Biochemist: The target comes from the fructose-specific EIIABC component of a bacterial phosphotransferase system.

Its sequence is: MNLADNLRDGRILISIEGRTKADILKSMIAVLENQGIISNSEKLFADFLDRESKGSTGIGNGIAIPHVRSDQVQQLEYVFANSVEGVDFESLDGEPVHILFLMVAPAGSHGIHIKALARISRILNDEGTRVRLRKAATPDEIIQLIRDREEELG

The starting design, a 70-residue minibinder, is: SPTEEEKEEFLSRLEDLLMEMFVEFMKKVEKLAEEPFGGPTAEKVVLQVWAAAENAIIYIISQAVKILNQ

The two are predicted to dock like this:
Amino acid sequence: MNLADNLRDGRILISIEGRTKADILKSMIAVLENQGIISNSEKLFADFLDRESKGSTGIGNGIAIPHVRSDQVQQLEYVFANSVEGVDFESLDGEPVHILFLMVAPAGSHGIHIKALARISRILNDEGTRVRLRKAATPDEIIQLIRDREEELG
Amino acid sequence: SPTEEEKEEFLSRLEDLLMEMFVEFMKKVEKLAEEPFGGPTAEKVVLQVWAAAENAIIYIISQAVKILNQ
């Protein structure tokens, strides 16, 4: 399953500026709730905070990959957000985060969950791609940048 | 020097290997935690190890890409 195809359903938040870590997570979770994918956003938010407390998913290079396993979803679900100015996501390197790639995985998805995380990391481990994603002004730009990167990776 | 195709093949295989290792490792951690701990404590230990293993895998991939693109 291609990441770009999973983002086409209104799963992209452009220019989330001036937000706290909690507000960012709530905004991204709300995308899934508004689409009827999840029914208990408060529980999912608590699950994200608990996961972050075990080791920040702000992994450096301006990237965060917030992720949880939840019984509220039946397949991998993603939400993307960017910030030109950067947000404080309590990243491991102490720097602002400009790219957030949120993932919710089904509770029993051990192997697929890990492969998805590795794939996201690999896509975002290209500086040119990160610069363009950070500055992208429309969801279509984001989708095309991710699709192009996925095609490069094969 | 490896071609771009050879680099991508290596990384793809590395992803598969890390996925397999993660699944097997976490199965063993779950078994190890069941015997000495009660349910809530065993769950906390497993979840902490799970988060650490996820972060390690992300880091390993990041380093491999960095080295191959030098």

What site does it cover?

Structural biologist: A largely helical surface with many basic residues. Binder helix 1 runs along the target from Gly111 to Arg122, while helix 2 reaches from target Arg51 and Lys54, past His67 and His113, to Asn125. Every structure and binding outcome here is computed, not measured. Each step is compared with the reference, the best design so far.

Biochemist: First, binder Glu15 to Lys with Leu47 to Ala. Glu15 touches target Ala118 and forms a salt bridge with Arg122, and Leu47 rests against Lys54. Could the pair boost affinity?

Structural biologist: No, it likely reduces predicted binding, and no reliable complex emerges. A lysine facing Arg122 may be repelled, but the two mutations can't be judged separately.

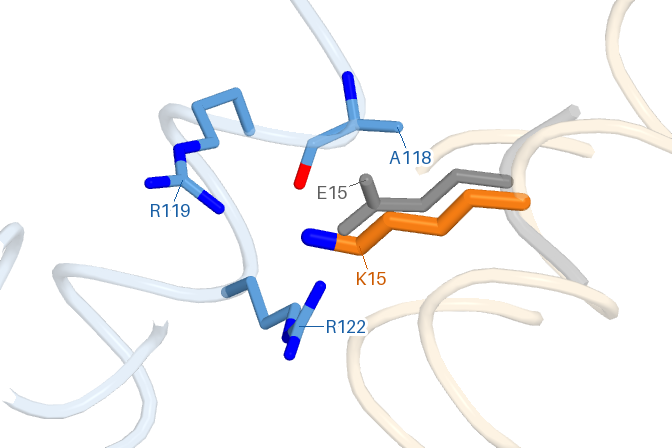
Glu15 to Lys, overlaid on the earlier pose, with the old side chain gray, the new one orange and target Ala118, Arg119 and Arg122 blue. Only one of the repeated predictions is pictured each time, with dashes for its possible hydrogen bonds; the discussion ignores those that don't recur across predictions.

Biochemist: Binder Leu11, in helix 1, lies against target Arg122. Does Leu11 to Gln hurt?

Structural biologist: Yes, it hurts modelled binding, and the binder's placement becomes uncertain. Arginine has a hydrocarbon stem below its charged tip, which leucine may cover better than a polar amide does.

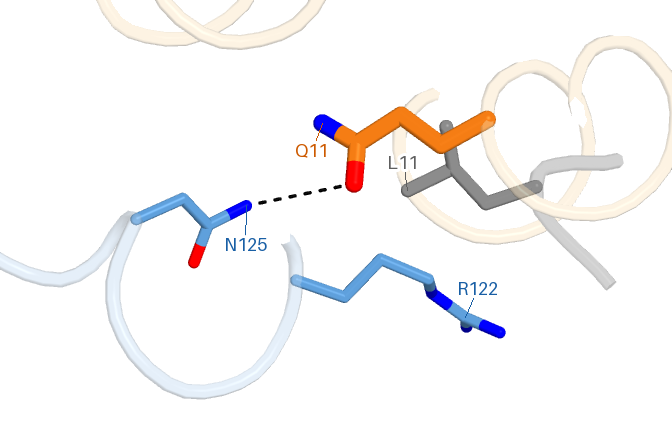
Leu11 to Gln beside target Arg122 and Asn125.

Biochemist: In helix 2, binder Ile57 contacts target Ile114. Any benefit from Ile57 to Gln?

Structural biologist: None. It's a predicted liability, with no dependable pose. I infer that a long polar side chain sits poorly beside hydrophobic Ile114.

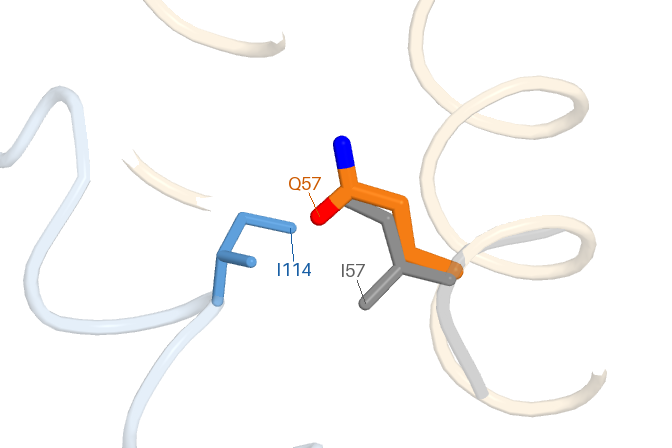
Ile57 to Gln beside target Ile114.

Biochemist: Binder Val23 grazes target His110 and Gly111, and Val65 meets target Asn125. Could Val23 to Ser with Val65 to Phe strengthen binding?

Structural biologist: No, binding is expected to weaken, and the model can't place the binder confidently. The ring might crowd the target, or serine might destabilize helix 1. Either could be responsible.

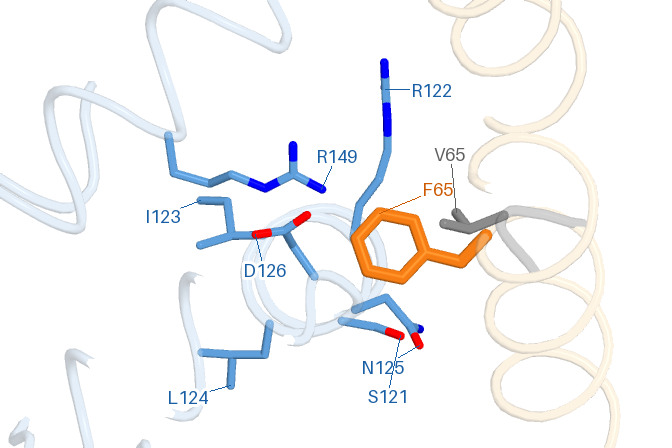
Val65 to Phe, overlaid on the earlier pose, near target Arg122, Asn125 and Arg149.

Biochemist: Binder Glu8 forms a salt bridge with target Arg122 and touches Leu153. Does Glu8 to Asn hurt?

Structural biologist: No, it helps greatly in the prediction, and this becomes the reference. Asn8 hydrogen-bonds to Arg122 and the backbone of target Glu152 while keeping the Leu153 contact. Binder Ser12 also gains a hydrogen bond to Arg122. A short, neutral amide can both donate and accept hydrogen bonds, which may suit this corner better than a carboxylate.

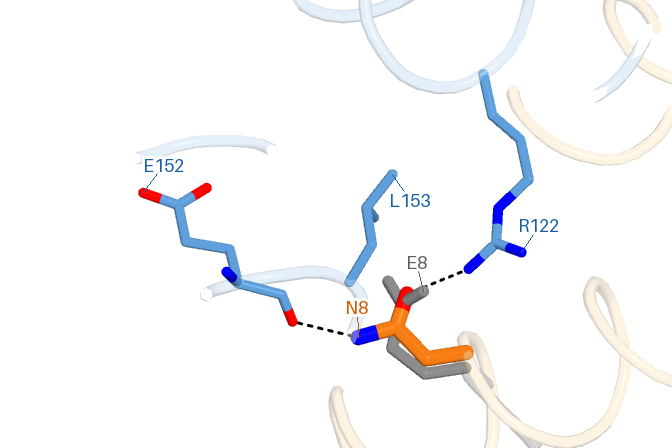
Glu8 to Asn with target Arg122, Glu152 and Leu153.

Biochemist: Binder Ser62 hydrogen-bonds to target Asn125. Any benefit from Ser62 to Thr?

Structural biologist: No predicted benefit and no harm, so serine stays. Thr62 hydrogen-bonds to target Ser121 and holds Asn125 through its own backbone. One small hydroxyl residue seems about as useful as the other.

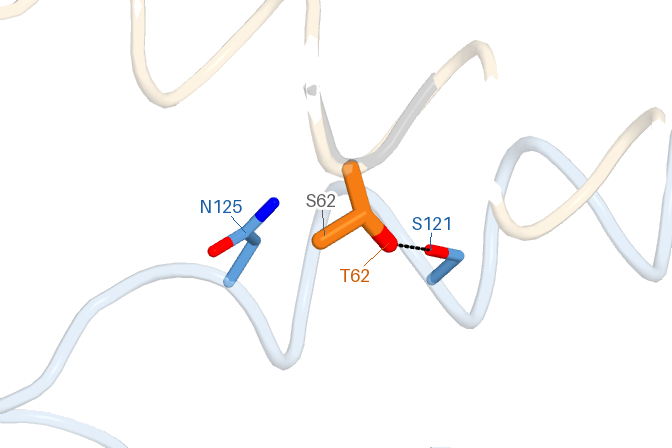
Ser62 to Thr with target Ser121 and Asn125.

Biochemist: Back to binder Asn8, which links target Arg122, Glu152 and Leu153. Could Asn8 to Tyr boost affinity?

Structural biologist: No, computed binding drops. The ring lies against target Arg122, Leu153 and Gly154, and the residue hydrogen-bonds to the Gly154 backbone, but the bonds to Arg122 and Glu152 disappear. Extra packing apparently doesn't repay that loss.

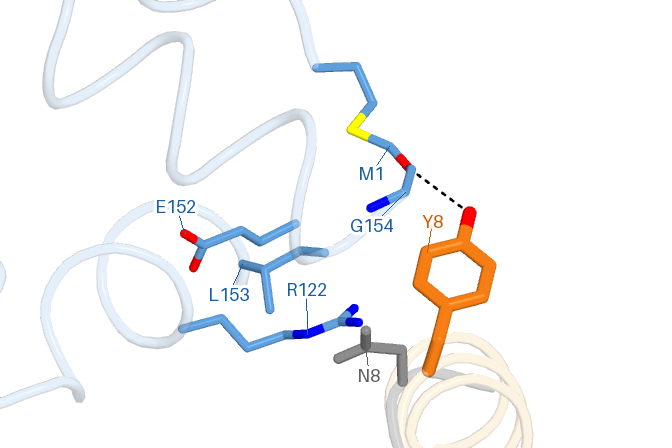
Asn8 to Tyr with target Arg122, Glu152, Leu153 and Gly154.

Biochemist: Take that same Asn8, and binder Leu47 against target Lys54. Does Asn8 to Asp with Leu47 to Tyr hurt?

Structural biologist: Yes, predicted binding suffers badly, and no trustworthy complex forms. Aspartate matches asparagine's size but brings back the negative charge and lacks the amide donor. That may matter, though the bulky tyrosine could also be at fault.

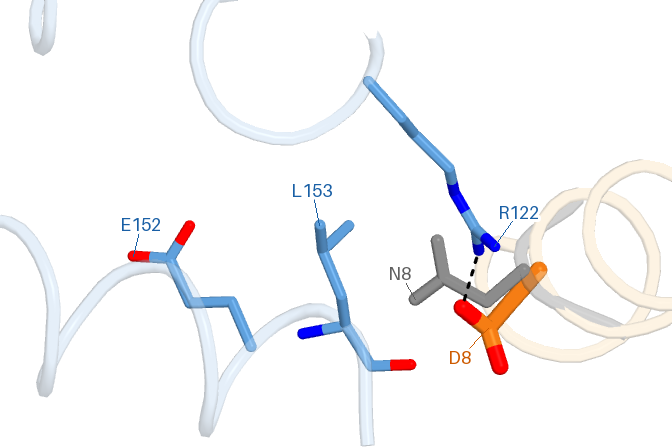
Asn8 to Asp with target Arg122, Glu152 and Leu153.

Biochemist: Binder Val65 sits against target Asn125, late in helix 2. Any benefit from Val65 to Gln?

Structural biologist: None. It's a large liability in the model. Gln65 touches target Arg122 and Asn125 and even hydrogen-bonds to the latter, so the contacts don't explain the loss. An added hydrogen bond doesn't guarantee a better design.

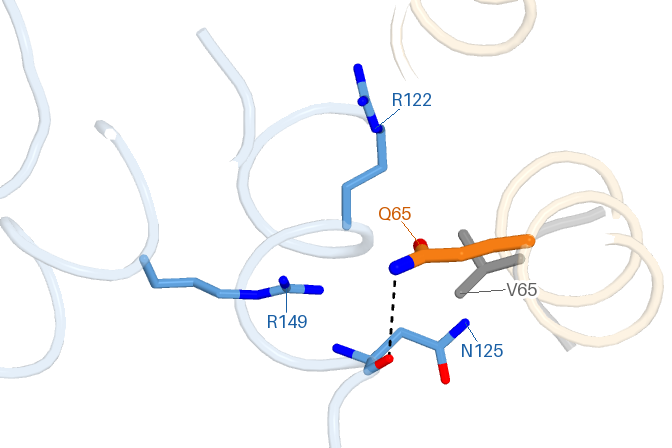
Val65 to Gln with target Arg122, Asn125 and Arg149.

Biochemist: Binder Phe22 covers target His113 and Ile114. Binder Glu54 pairs with Arg51, hydrogen-bonds to His67 and His113, and touches Leu117. Could Phe22 to Tyr with Glu54 to Met improve binding?

Structural biologist: No, it is expected to fall sharply, and the pose is unresolved. Methionine can't reproduce the carboxylate's polar network, making it my main suspect, but this step doesn't separate it from the added hydroxyl at 22.

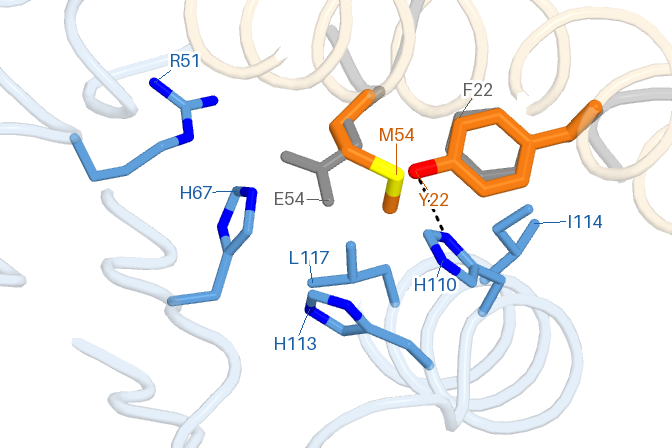
Glu54 to Met and Phe22 to Tyr with target Arg51, His67, His113 and Ile114.

Biochemist: Binder Asn55 hydrogen-bonds to target Arg51. Does Asn55 to Asp hurt?

Structural biologist: Yes, it hurts predicted binding severely, leaving no credible pose. An acid near arginine looks attractive, but binder Glu54 already pairs with Arg51. A second carboxylate next door may repel the first, or cost too much to strip of water.

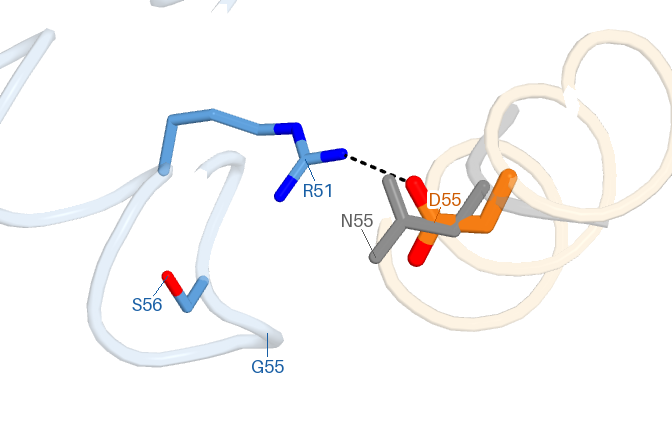
Asn55 to Asp with target Arg51, Gly55 and Ser56.

Biochemist: Binder Ile61 rests on target Ala118 and Arg122. Any benefit from Ile61 to Met?

Structural biologist: Yes, a predicted benefit, and Met61 joins Asn8 in the reference. It keeps both contacts and adds target Ser121. Nearby, the backbone of binder Ile58 bonds to Ser121 and Val65 reaches Arg122. Binder Glu15 shifts its packing from Ala118 to Arg119, and Phe22 loses His113. The flexible, unbranched chain may let the helices settle together better.

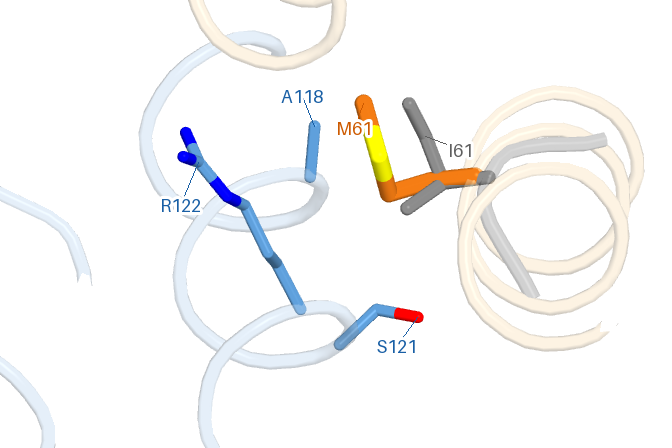
Ile61 to Met with target Ala118, Ser121 and Arg122.

Biochemist: Binder Leu47 still leans on target Lys54. Could Leu47 to Asp boost affinity?

Structural biologist: No, modelled binding stays level, and the reference is unchanged. Asp47 forms a salt bridge with Lys54, which perhaps only compensates for the leucine packing it replaces.

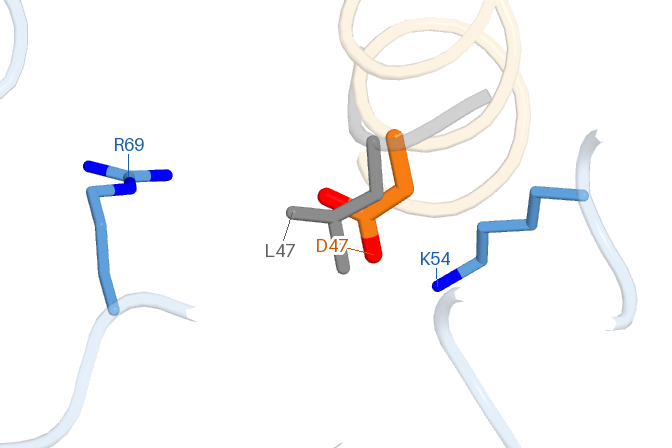
Leu47 to Asp with target Lys54 and Arg69.

Biochemist: Now combine Leu47 to Asp with Ile57 to Ala, changing the binder residues against target Lys54 and Ile114. Does that hurt?

Structural biologist: No, it helps predicted binding, and both mutations enter the reference. Asp47 now simply rests against Lys54, and Ala57 hardly reaches Ile114. Binder Trp50 gains contact with Ile114, while Glu54 adds packing against target His67 and a salt bridge to Arg69. Binder Asn55 loses a bond to the backbone of target Ser56. Since Asp47 alone is neutral, the alanine probably makes the difference, perhaps by giving its neighbours room, though it may need Asp47 to do so.

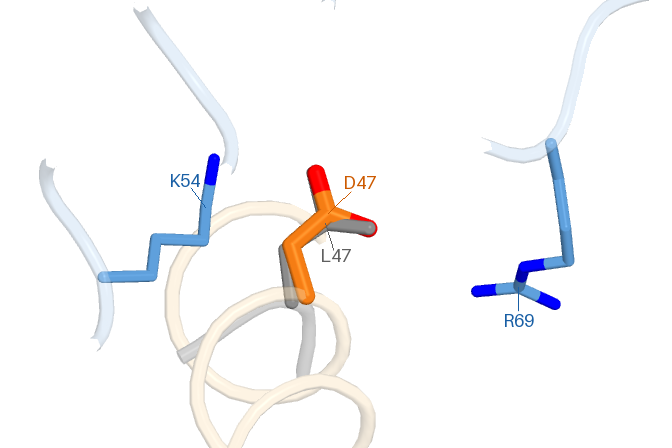
Leu47 to Asp in the double mutant, with target Lys54 and Arg69.

Biochemist: Binder Glu54 now bridges target Arg51 and Arg69, bonds to His67 and His113, and touches Ile114 and Leu117. Any benefit from Glu54 to Pro?

Structural biologist: None. It's a major computed liability, with no reliable docking. Proline removes the carboxylate and also tends to break helices, so both the network and the helix carrying it probably suffer.

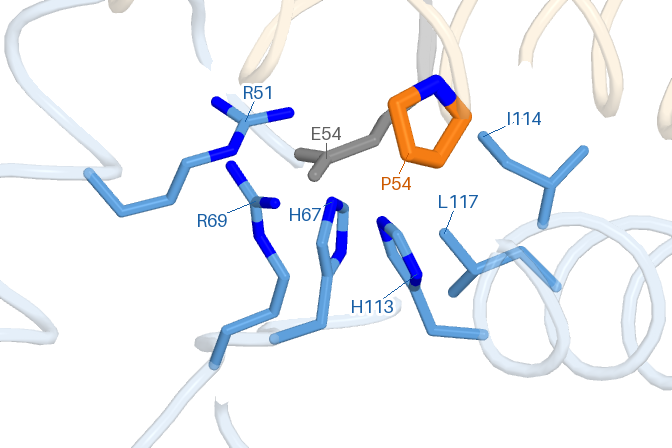
Glu54 to Pro, overlaid on the earlier pose, with target Arg51, His67, Arg69 and His113.

Biochemist: Binder Ile58 nestles among target Ile59, Ile65, Leu117 and Ser121. Could Ile58 to Gln strengthen binding?

Structural biologist: No, the prediction is far weaker, and the binder has no settled position. This patch is mostly hydrocarbon, so an amide would likely give up water without finding enough partners.

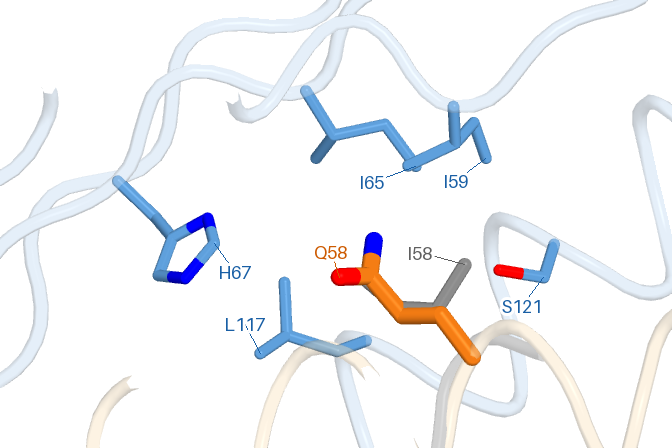
Ile58 to Gln with target Ile59, Ile65, Leu117 and Ser121.

Biochemist: Binder Ser12 hydrogen-bonds to target Arg122. Binder Glu15 forms salt bridges with Arg119 and Arg122 and touches Lys115. Does Ser12 to Tyr with Glu15 to Gln hurt?

Structural biologist: Yes, it hurts modelled binding a great deal. Tyr12 only brushes Arg122. Gln15 lies against Arg119 and hydrogen-bonds to Arg122, but both salt bridges are gone. A looser hold on these arginines is the likely cause, with each mutation's share unknown.

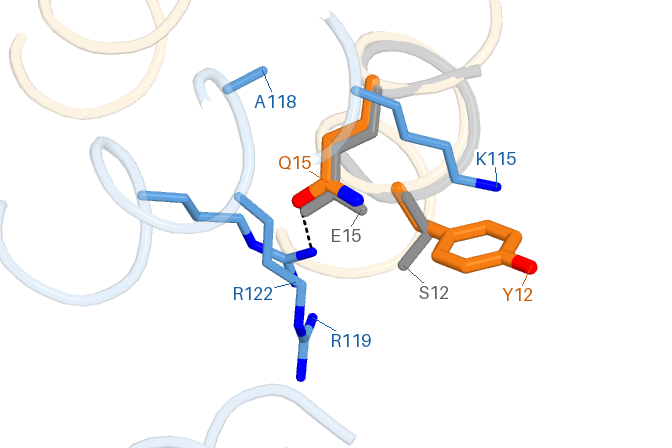
Glu15 to Gln and Ser12 to Tyr with target Lys115, Arg119 and Arg122.

Biochemist: Binder Met19 lies across target Gly111 and Lys115. Any benefit from Met19 to Glu?

Structural biologist: Neither benefit nor harm is predicted, so methionine stays. Glu19 keeps both contacts without forming a salt bridge to Lys115. Reach may matter more than charge here.

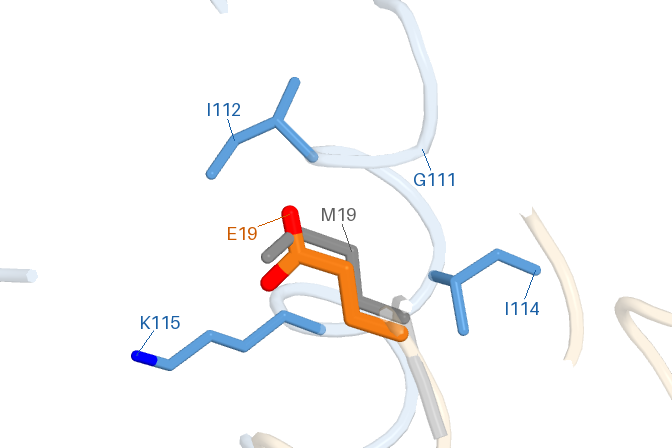
Met19 to Glu with target Gly111, Ile114 and Lys115.

Biochemist: Which design ranks best overall?

Structural biologist: The one carrying Glu8 to Asn, Leu47 to Asp, Ile57 to Ala and Ile61 to Met. Its predicted binding is far better than the start's, and its interface is modelled with confidence.

Its sequence is: SPTEEEKNEFLSRLEDLLMEMFVEFMKKVEKLAEEPFGGPTAEKVVDQVWAAAENAAIYIMSQAVKILNQ

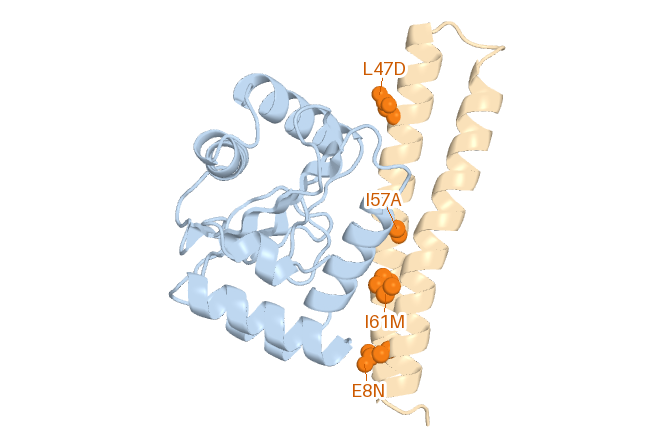
The final complex, with the target pale blue, the binder pale orange and side chains that differ from the start as orange spheres.

Biochemist: So what does this target want from a binder?

Structural biologist: On helix 2, the predictions favor a glutamate at 54, facing target Arg51, Arg69, His67 and His113, with a neutral asparagine beside it at 55. They favor hydrophobic Ile58 against target Ile59, Ile65 and Leu117, flexible Met61 and compact Val65. A small residue at 57, at least alongside Asp47, appears to let Trp50 reach target Ile114.

On helix 1, they favor surrounding target Arg122 with a short amide at 8, a leucine at 11 and, judging from paired mutations, a serine at 12 and an acid at 15. Binder positions 19, 47 and 62 tolerate some change.

They disfavor glutamine at 11, 57, 58 or 65, tyrosine in place of Asn8, and proline at 54. They also argue against adding acids merely because the site is basic: at both 8 and 55, neutral asparagine is predicted to do much better.